The target was a transcriptional regulator with an XRE-family HTH domain, from Micrococcaceae, possibly represented here by just one domain.

Target sequence: MNGSTPSDPRPSDPPSTARIGQALREARAMEGLSQRIIAELSGISERTLRDIERGSPSPSLGSVLAVAETLGMTLEARR

Starting nanobody, numbered sequentially along the chain: EVQLVESGGGLVQPGGSLRLSCAASGSISSIILMAWYRQAPGKGRELVAGIFRGGSTDYADSVKGRFTISRDNAKNTLYLQMNSLRPEDTAVYYCAFYRYEVGSRSLFSYWGQGTLVTVSS

A model of the two together, with the target as the first chain:
């Protein structure tokens, strides 16, 4: 968990989309809310939420941020 | 501020029915989602059913076709009609009402204290 070298992702690390998706899924599960409920409250389709949670790169950043806000989370860019 | 009180739990035989009520005090004008959860002994809490302000609903697969969520806005009351009850439905049932926090789309929730449902022959 200690910081990795900035701008030098390692081949063995999961992609950032996978880490973000997993964190959002775990936060949703902690709240006990279904994908359908979070998707509706975030203003996105259930399919888009499923893609976000799987770590797909195709969902827009805006969609990812809407889900994070619904779950009381923030996303940050770090060096 | 919203306070929630569940009632209607009890002991029932398999195949029986119960109707749970969740009475809300205070203003519910800002509530966007009302939900029932349950927690069986030794297990985590799970969503049973939800109803959005607009009236659409969501159900856990395990209860579809047997349970019906509804509300009476005039009485500020949420209901769960439970039919064809099974022993695995035994749990403490909780209602939860959700709103957005002021100035945000983050969720805030209110919870009742729970009502016990026991399904046993």
């Amino acid at each position: 968990m200690n910081g990795s070298t900035p701008s030098d992702p390692r081949p063995s690390d999961p992609p950032s989309t996978a880490r973000i998706g997993q964190a959002l899924r775990e936060a949703r599960a902690m709240e006990g809310l279904s994908q359908r409920i979070i998707a509706e409250l975030s203003g996105i389709s259930e399919r888009t939420l499923r893609d976000i949670e799987r770590g797909s790169p195709s969902p827009s950043l805006g969609s990812v941020l809407a889900v994070a806000e619904t779950l009381g989370m923030t996303l940050e860019a770090r060096r | 501020e919203v306070q929630l009180v569940e009632s209607g739990g009890g002991l029932v035989q398999p195949g029986g029915s119960l109707r749970l009520s969740c009475a809300a005090s205070g203003s519910i004008s800002s509530i966007i989602l009302m939900a029932w959860y349950r927690q069986a002994p030794g297990k985590g809490r799970e969503l049973v059913a939800g109803i959005f302000r607009g009236g659409s609903t969501d159900y856990a697969d395990s209860v579809k076709g047997r349970f019906t969520i509804s509300r009476d806005n005039a009485k500020n009351t949420l209901y769960l009609q439970m039919n064809s009850l099974r022993p695995e439905d035994t749990a403490v049932y909780y209602c939860a009402f959700y709103r957005y926090e002021v100035g945000s789309r983050s969720l805030f929730s209110y919870w009742g204290q729970g009502t016990l449902v026991t399904v046993s022959s």

All structures and binding effects described here were computed, not measured, and however believable they remain predictions.

The first trial, F52M in the binder's CDR2, ranked better than the starting design. F52 had lain against target I37, E40 and L41, and methionine kept only I37 and E40. However, binder S56 gained a hydrogen bond to E40, and binder D58 reached I37. The flexible side chain may have let the loop settle closer. This design became the reference.

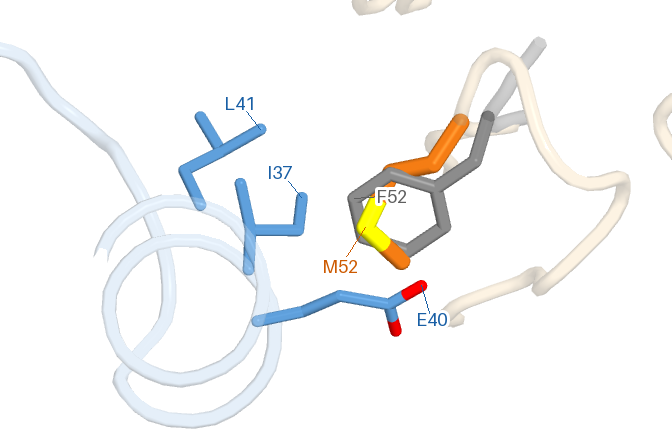
F52M beside target I37, E40 and L41, with the old side chain gray, the new one orange and target residues blue. Each close-up shows one of several predicted models, with close polar atoms joined by dashes; some don't hold up in repeat predictions, and the text doesn't count them.

Trial 2 combined M52I with Y100N in CDR3 and was predicted to be tolerated, ranking about level with the reference, which stayed. Isoleucine recovered the contact with target L41, while N100 gave up tyrosine's hydrogen bond to the L41 backbone and touched target E69 instead. The pose shifted too, so gains and losses may have cancelled.

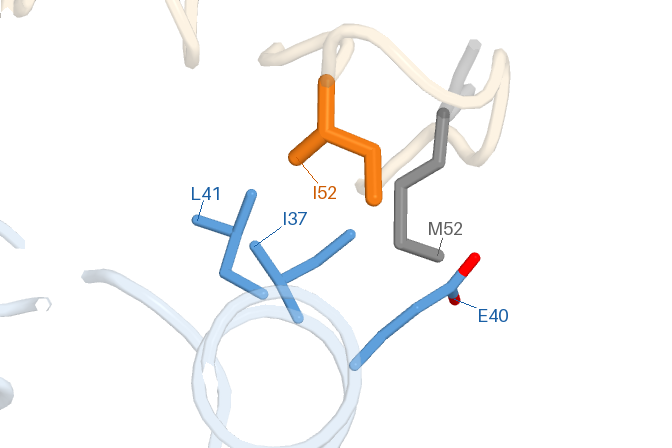
M52I with target I37, E40 and L41.

D58Y and R105I, in trial 3, scored far below the reference. Binder D58 had hydrogen-bonded to target S34 and rested against R36 and I37, while binder R105 had bonded to target E69 and the L41 backbone. Both charged side chains were gone, but the variant could not be placed reliably, and neither replacement could be singled out.

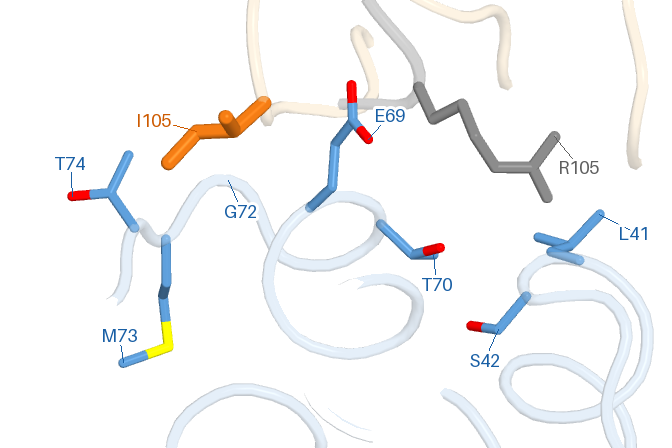
R105I overlaid on the earlier pose, with target L41, S42, E69, T70 and G72 to T74.

In trial 4, the CDR1 replacement I32T was computed to be strongly unfavorable. Isoleucine had sat against target L41, which the smaller, polar threonine only grazed. Despite new contacts elsewhere, CDR3 lost its hold on L41 through R105 and L107, along with the hydrogen bond from S106 to the target's E69 backbone. Nonpolar contact at position 32 apparently helped seat that loop.

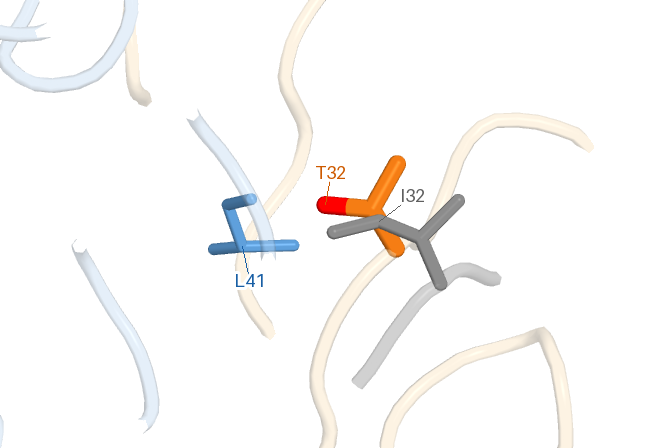
I32T next to target L41.

Trial 5 paired I32V with G54S and came out ahead in the prediction. Valine, shaped like threonine but wholly nonpolar, preserved the contact with target L41. In CDR2, serine added a hydrogen bond to target E40 where glycine had made no lasting contact. That bond was a plausible source of the gain, though it was not tested alone. Both replacements entered the reference.

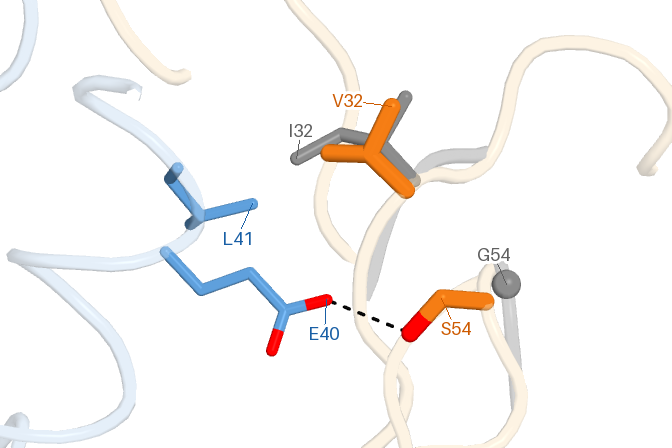
I32V and G54S with target E40 and L41.

D58N alone, in trial 6, ranked far worse. The aspartate's contacts with target S34, R36 and I37 gave way to a complex with no dependable arrangement. Since asparagine is nearly the same size, the likely loss was the negative charge beside R36.

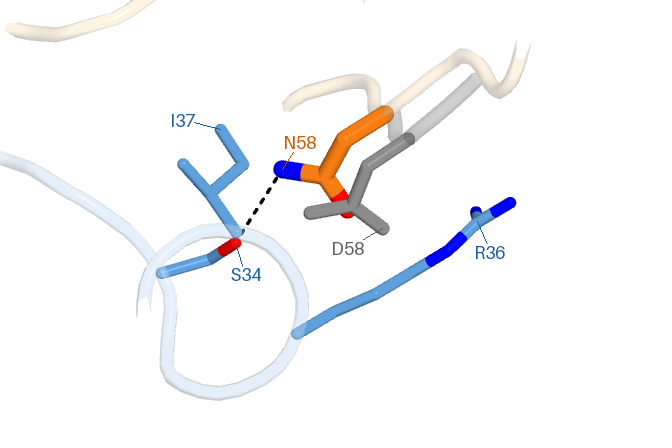
D58N with target S34, R36 and I37.

For trial 7, M52Y with Y98W was predicted to be very damaging. Binder M52 had covered target I37 and E40, and Y98 in CDR3 had met target L33. Both replacements added bulk, so crowding was possible, but the binder's position was too uncertain to show it.

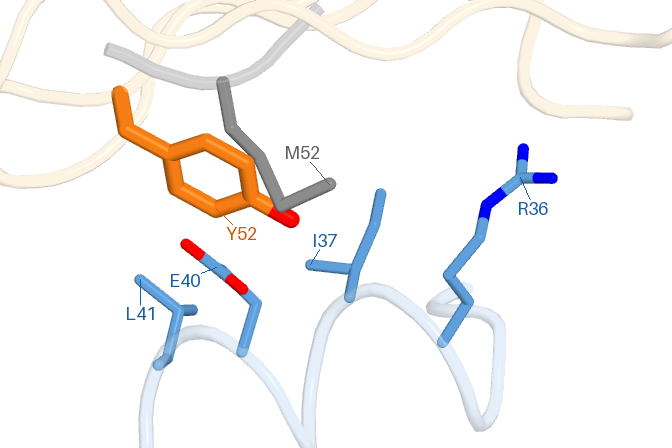
M52Y among target R36, I37, E40 and L41.

Trial 8, L33F with D58W, fell far behind in the prediction and gave no trustworthy complex. A ring replaced the CDR1 leucine that had touched target I37, and another replaced the aspartate beside target S34 and R36. Losing D58 might have been enough, so little could be concluded about F33.

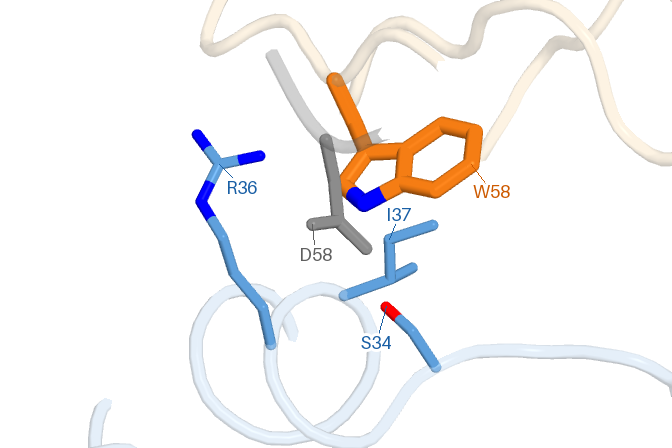
D58W with target S34, R36 and I37.

Y100V and R105F together scored far below the reference in trial 9. Valine, probably too short, made no lasting contact where tyrosine had reached the target's L41 backbone. F105 still lay against target E69 but lacked arginine's hydrogen bonds to L41 and E69, and binder S106 lost its bond to E69 as well.

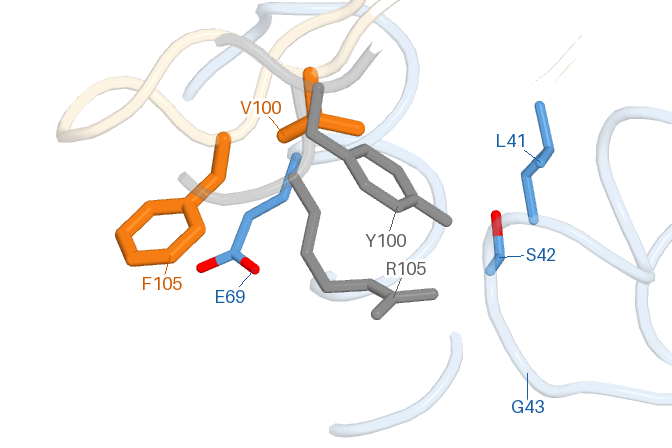
R105F and Y100V with target L41, S42, G43 and E69.

Trial 10 introduced L33F, S54I, D58G and Y98F, and the set was computed to be highly unfavorable. It removed the side chains at 54 and 58 that had hydrogen-bonded to target E40 and S34, and altered those touching target I37 and L33. No convincing pose emerged to separate these effects.

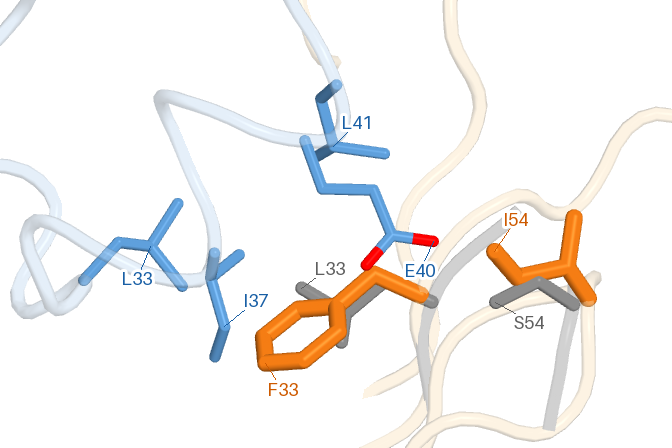
L33F and S54I superimposed on the earlier pose, with target L33, I37, E40 and L41.

In trial 11, Y98L with R105N ranked worse. Leucine still met target L33, and N105 kept its contact and main-chain hydrogen bond with target E69. The shorter side chain no longer bonded to the target's L41 backbone, however, and binder S106 again let go of E69. Lost positive charge near that glutamate may have contributed.

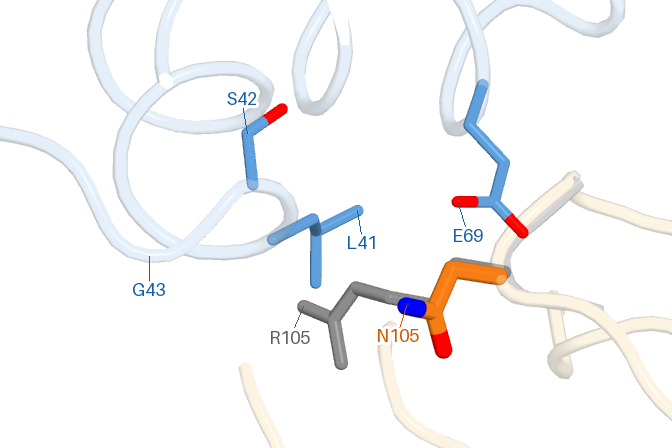
R105N with target L41, S42, G43 and E69.

Y100F with R105K, in trial 12, was predicted to be advantageous. Both residues gave up hydrogen bonds to the target's L41 backbone, so those bonds were evidently dispensable. F100 instead laid its ring against L41, while K105 kept the interactions with target E69 and a positive charge suited to it. The pair was carried into the reference.

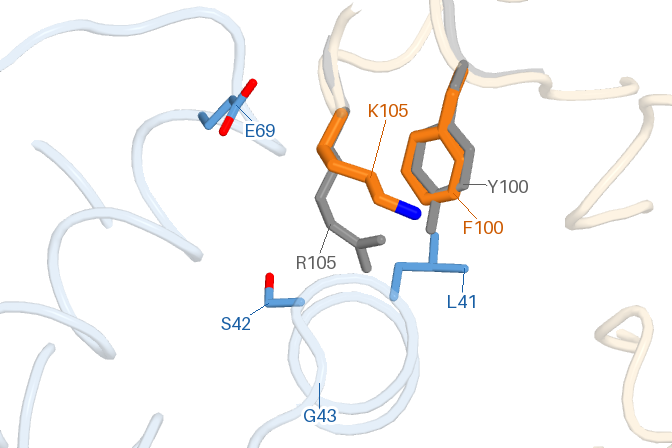
R105K and Y100F with target L41, S42, G43 and E69.

Trial 13 brought L33I, S54K, T57S and S106A, and came out far behind in the prediction. The serines at 54 and 106 had hydrogen-bonded to target E40 and the E69 backbone, binder L33 had contacted target I37, and T57 had only brushed target R36. Losing the hydroxyls may have mattered, but the modelled complex was too doubtful to tell.

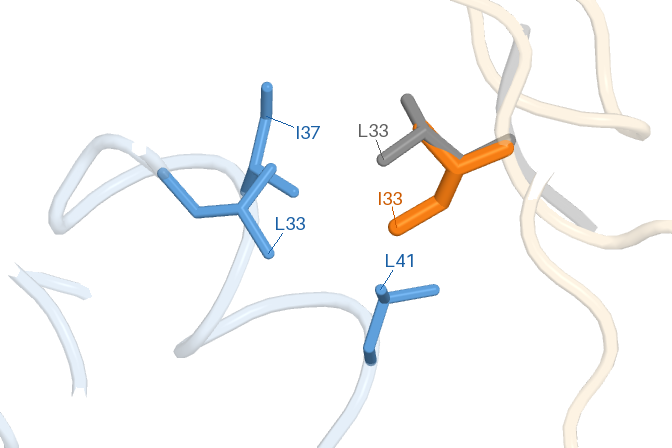
L33I overlaid on the earlier pose, with target L33, I37 and L41.

M34K, Y98W, E101R and S106T scored above the reference in trial 14 and were all adopted. W98 extended tyrosine's contact with target L33 to E31, and T106 kept the hydrogen bond to the target's E69 backbone while also reaching G72. Binder positions 34 and 101 made no persistent target contact before or after, so contacts could not explain any contribution from them. That W98 fitted here made M52Y the likelier problem in trial 7.

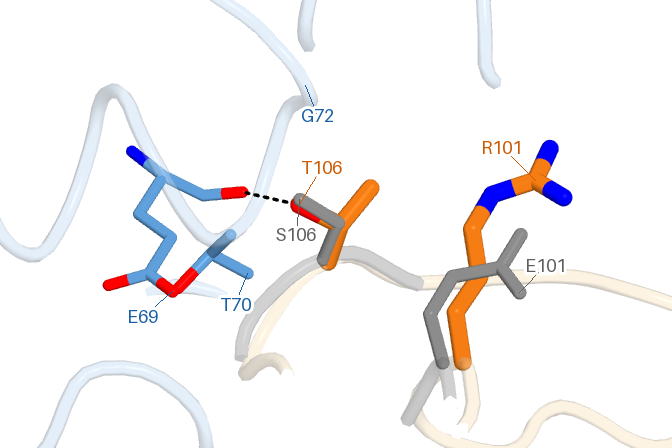
S106T and E101R with target E69, T70 and G72.

Trial 15, S56G with K105W, was computed to be unfavorable. Glycine lost the hydrogen bond that serine had made to target E40. Tryptophan retained lysine's contact and main-chain bond with target E69, but not its charge. Either loss could have accounted for the drop.

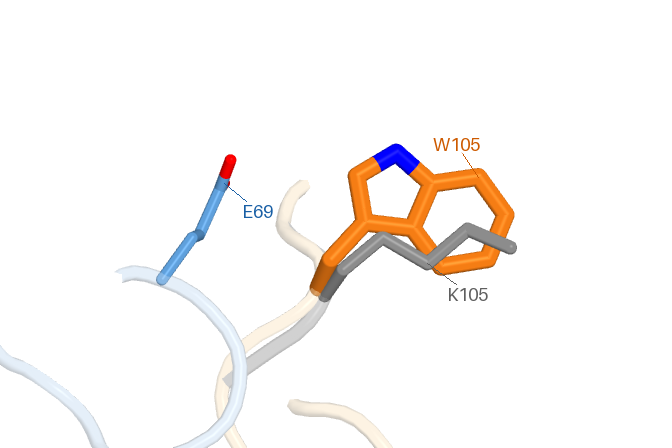
K105W beside target E69.

D58N returned in trial 16, on the newer reference, and ranked far worse. Asparagine still hydrogen-bonded to target S34 and touched I37, but it left R36, and binder S56 lost its bond to target E40. Keeping the S34 bond was therefore not enough, which again pointed to the charge.

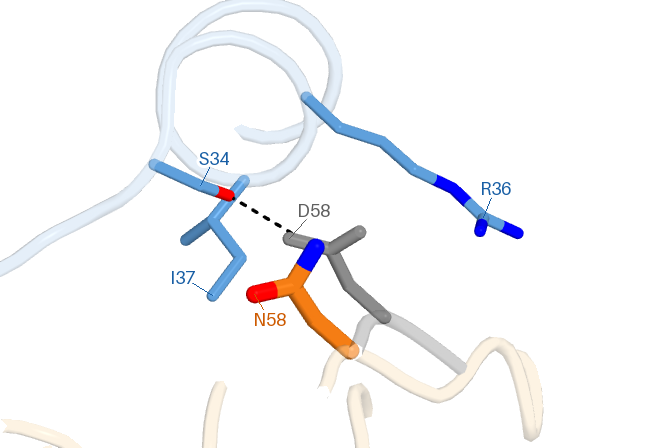
D58N alongside target S34, R36 and I37.

In trial 17, L33M, S54K, T106V and L107I were together predicted to be severely damaging. M33 still met target I37, and I107 kept leucine's contacts with target L41 and T70. K54, though opposite in charge to target E40, scarcely reached it. V106 touched target G72 but, lacking a hydroxyl, lost the bond to the E69 backbone; binder K105 also lost its bond to E69, and D58 left I37. The lost hydrogen bonds seemed the likeliest cause.

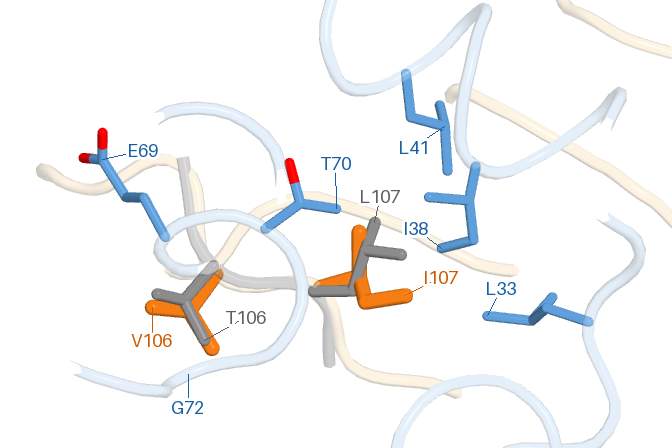
L107I and T106V with target L33, I38, L41, E69, T70 and G72.

V32A with W98Y, in trial 18, scored far below the reference. Alanine hardly reached target L41, echoing threonine at that position. Tyrosine kept target L33 but lost E31, and a new hydrogen bond from the binder's framework Y37 to the E31 backbone did not compensate. Both replacements reduced side-chain bulk at the interface.

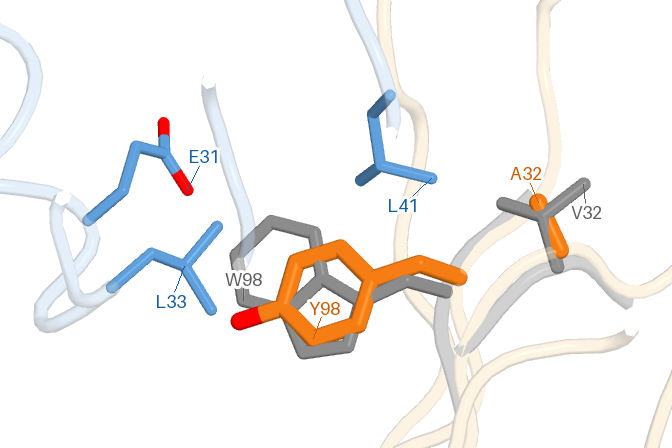
W98Y and V32A with target E31, L33 and L41.

The best design was thus that of trial 14, carrying I32V, M34K, F52M, G54S, Y98W, Y100F, E101R, R105K and S106T. It ranked far better than the start, with a confidently predicted interface.

Final sequence: EVQLVESGGGLVQPGGSLRLSCAASGSISSIVLKAWYRQAPGKGRELVAGIMRSGSTDYADSVKGRFTISRDNAKNTLYLQMNSLRPEDTAVYYCAFWRFRVGSKTLFSYWGQGTLVTVSS

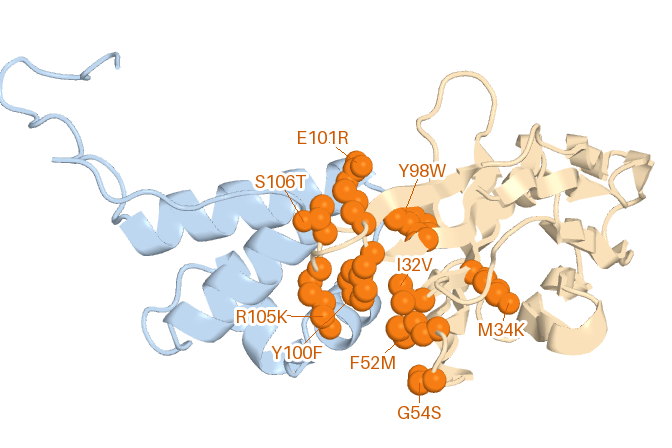
The final complex, with the target pale blue, the binder pale orange and side chains that differ from the start as orange spheres.

Taken together, the predictions favored nonpolar cover for the target's I37 and L41, surrounded by well-placed polar groups. Binder L33 and M52 covered I37, while V32, F100 and L107 gathered around L41, with L107 also bonding backbone to backbone with target T70. The best design placed tryptophan at 98 against target E31 and L33, and kept framework Y37 on target G32. On the polar side, the predictions favored aspartate at 58 beside target S34 and R36, serines at 54 and 56 for target E40, and a basic residue at 105 with a hydroxyl at 106 for target E69.

The clearest things to avoid, each shown by a lone replacement, were neutralizing D58 and putting polar threonine at 32. Designs with alanine at 32, tyrosine at 52, valine at 100 or no hydroxyl at 54, 56 or 106 also ranked worse, but those replacements came with others, so their individual costs remained uncertain.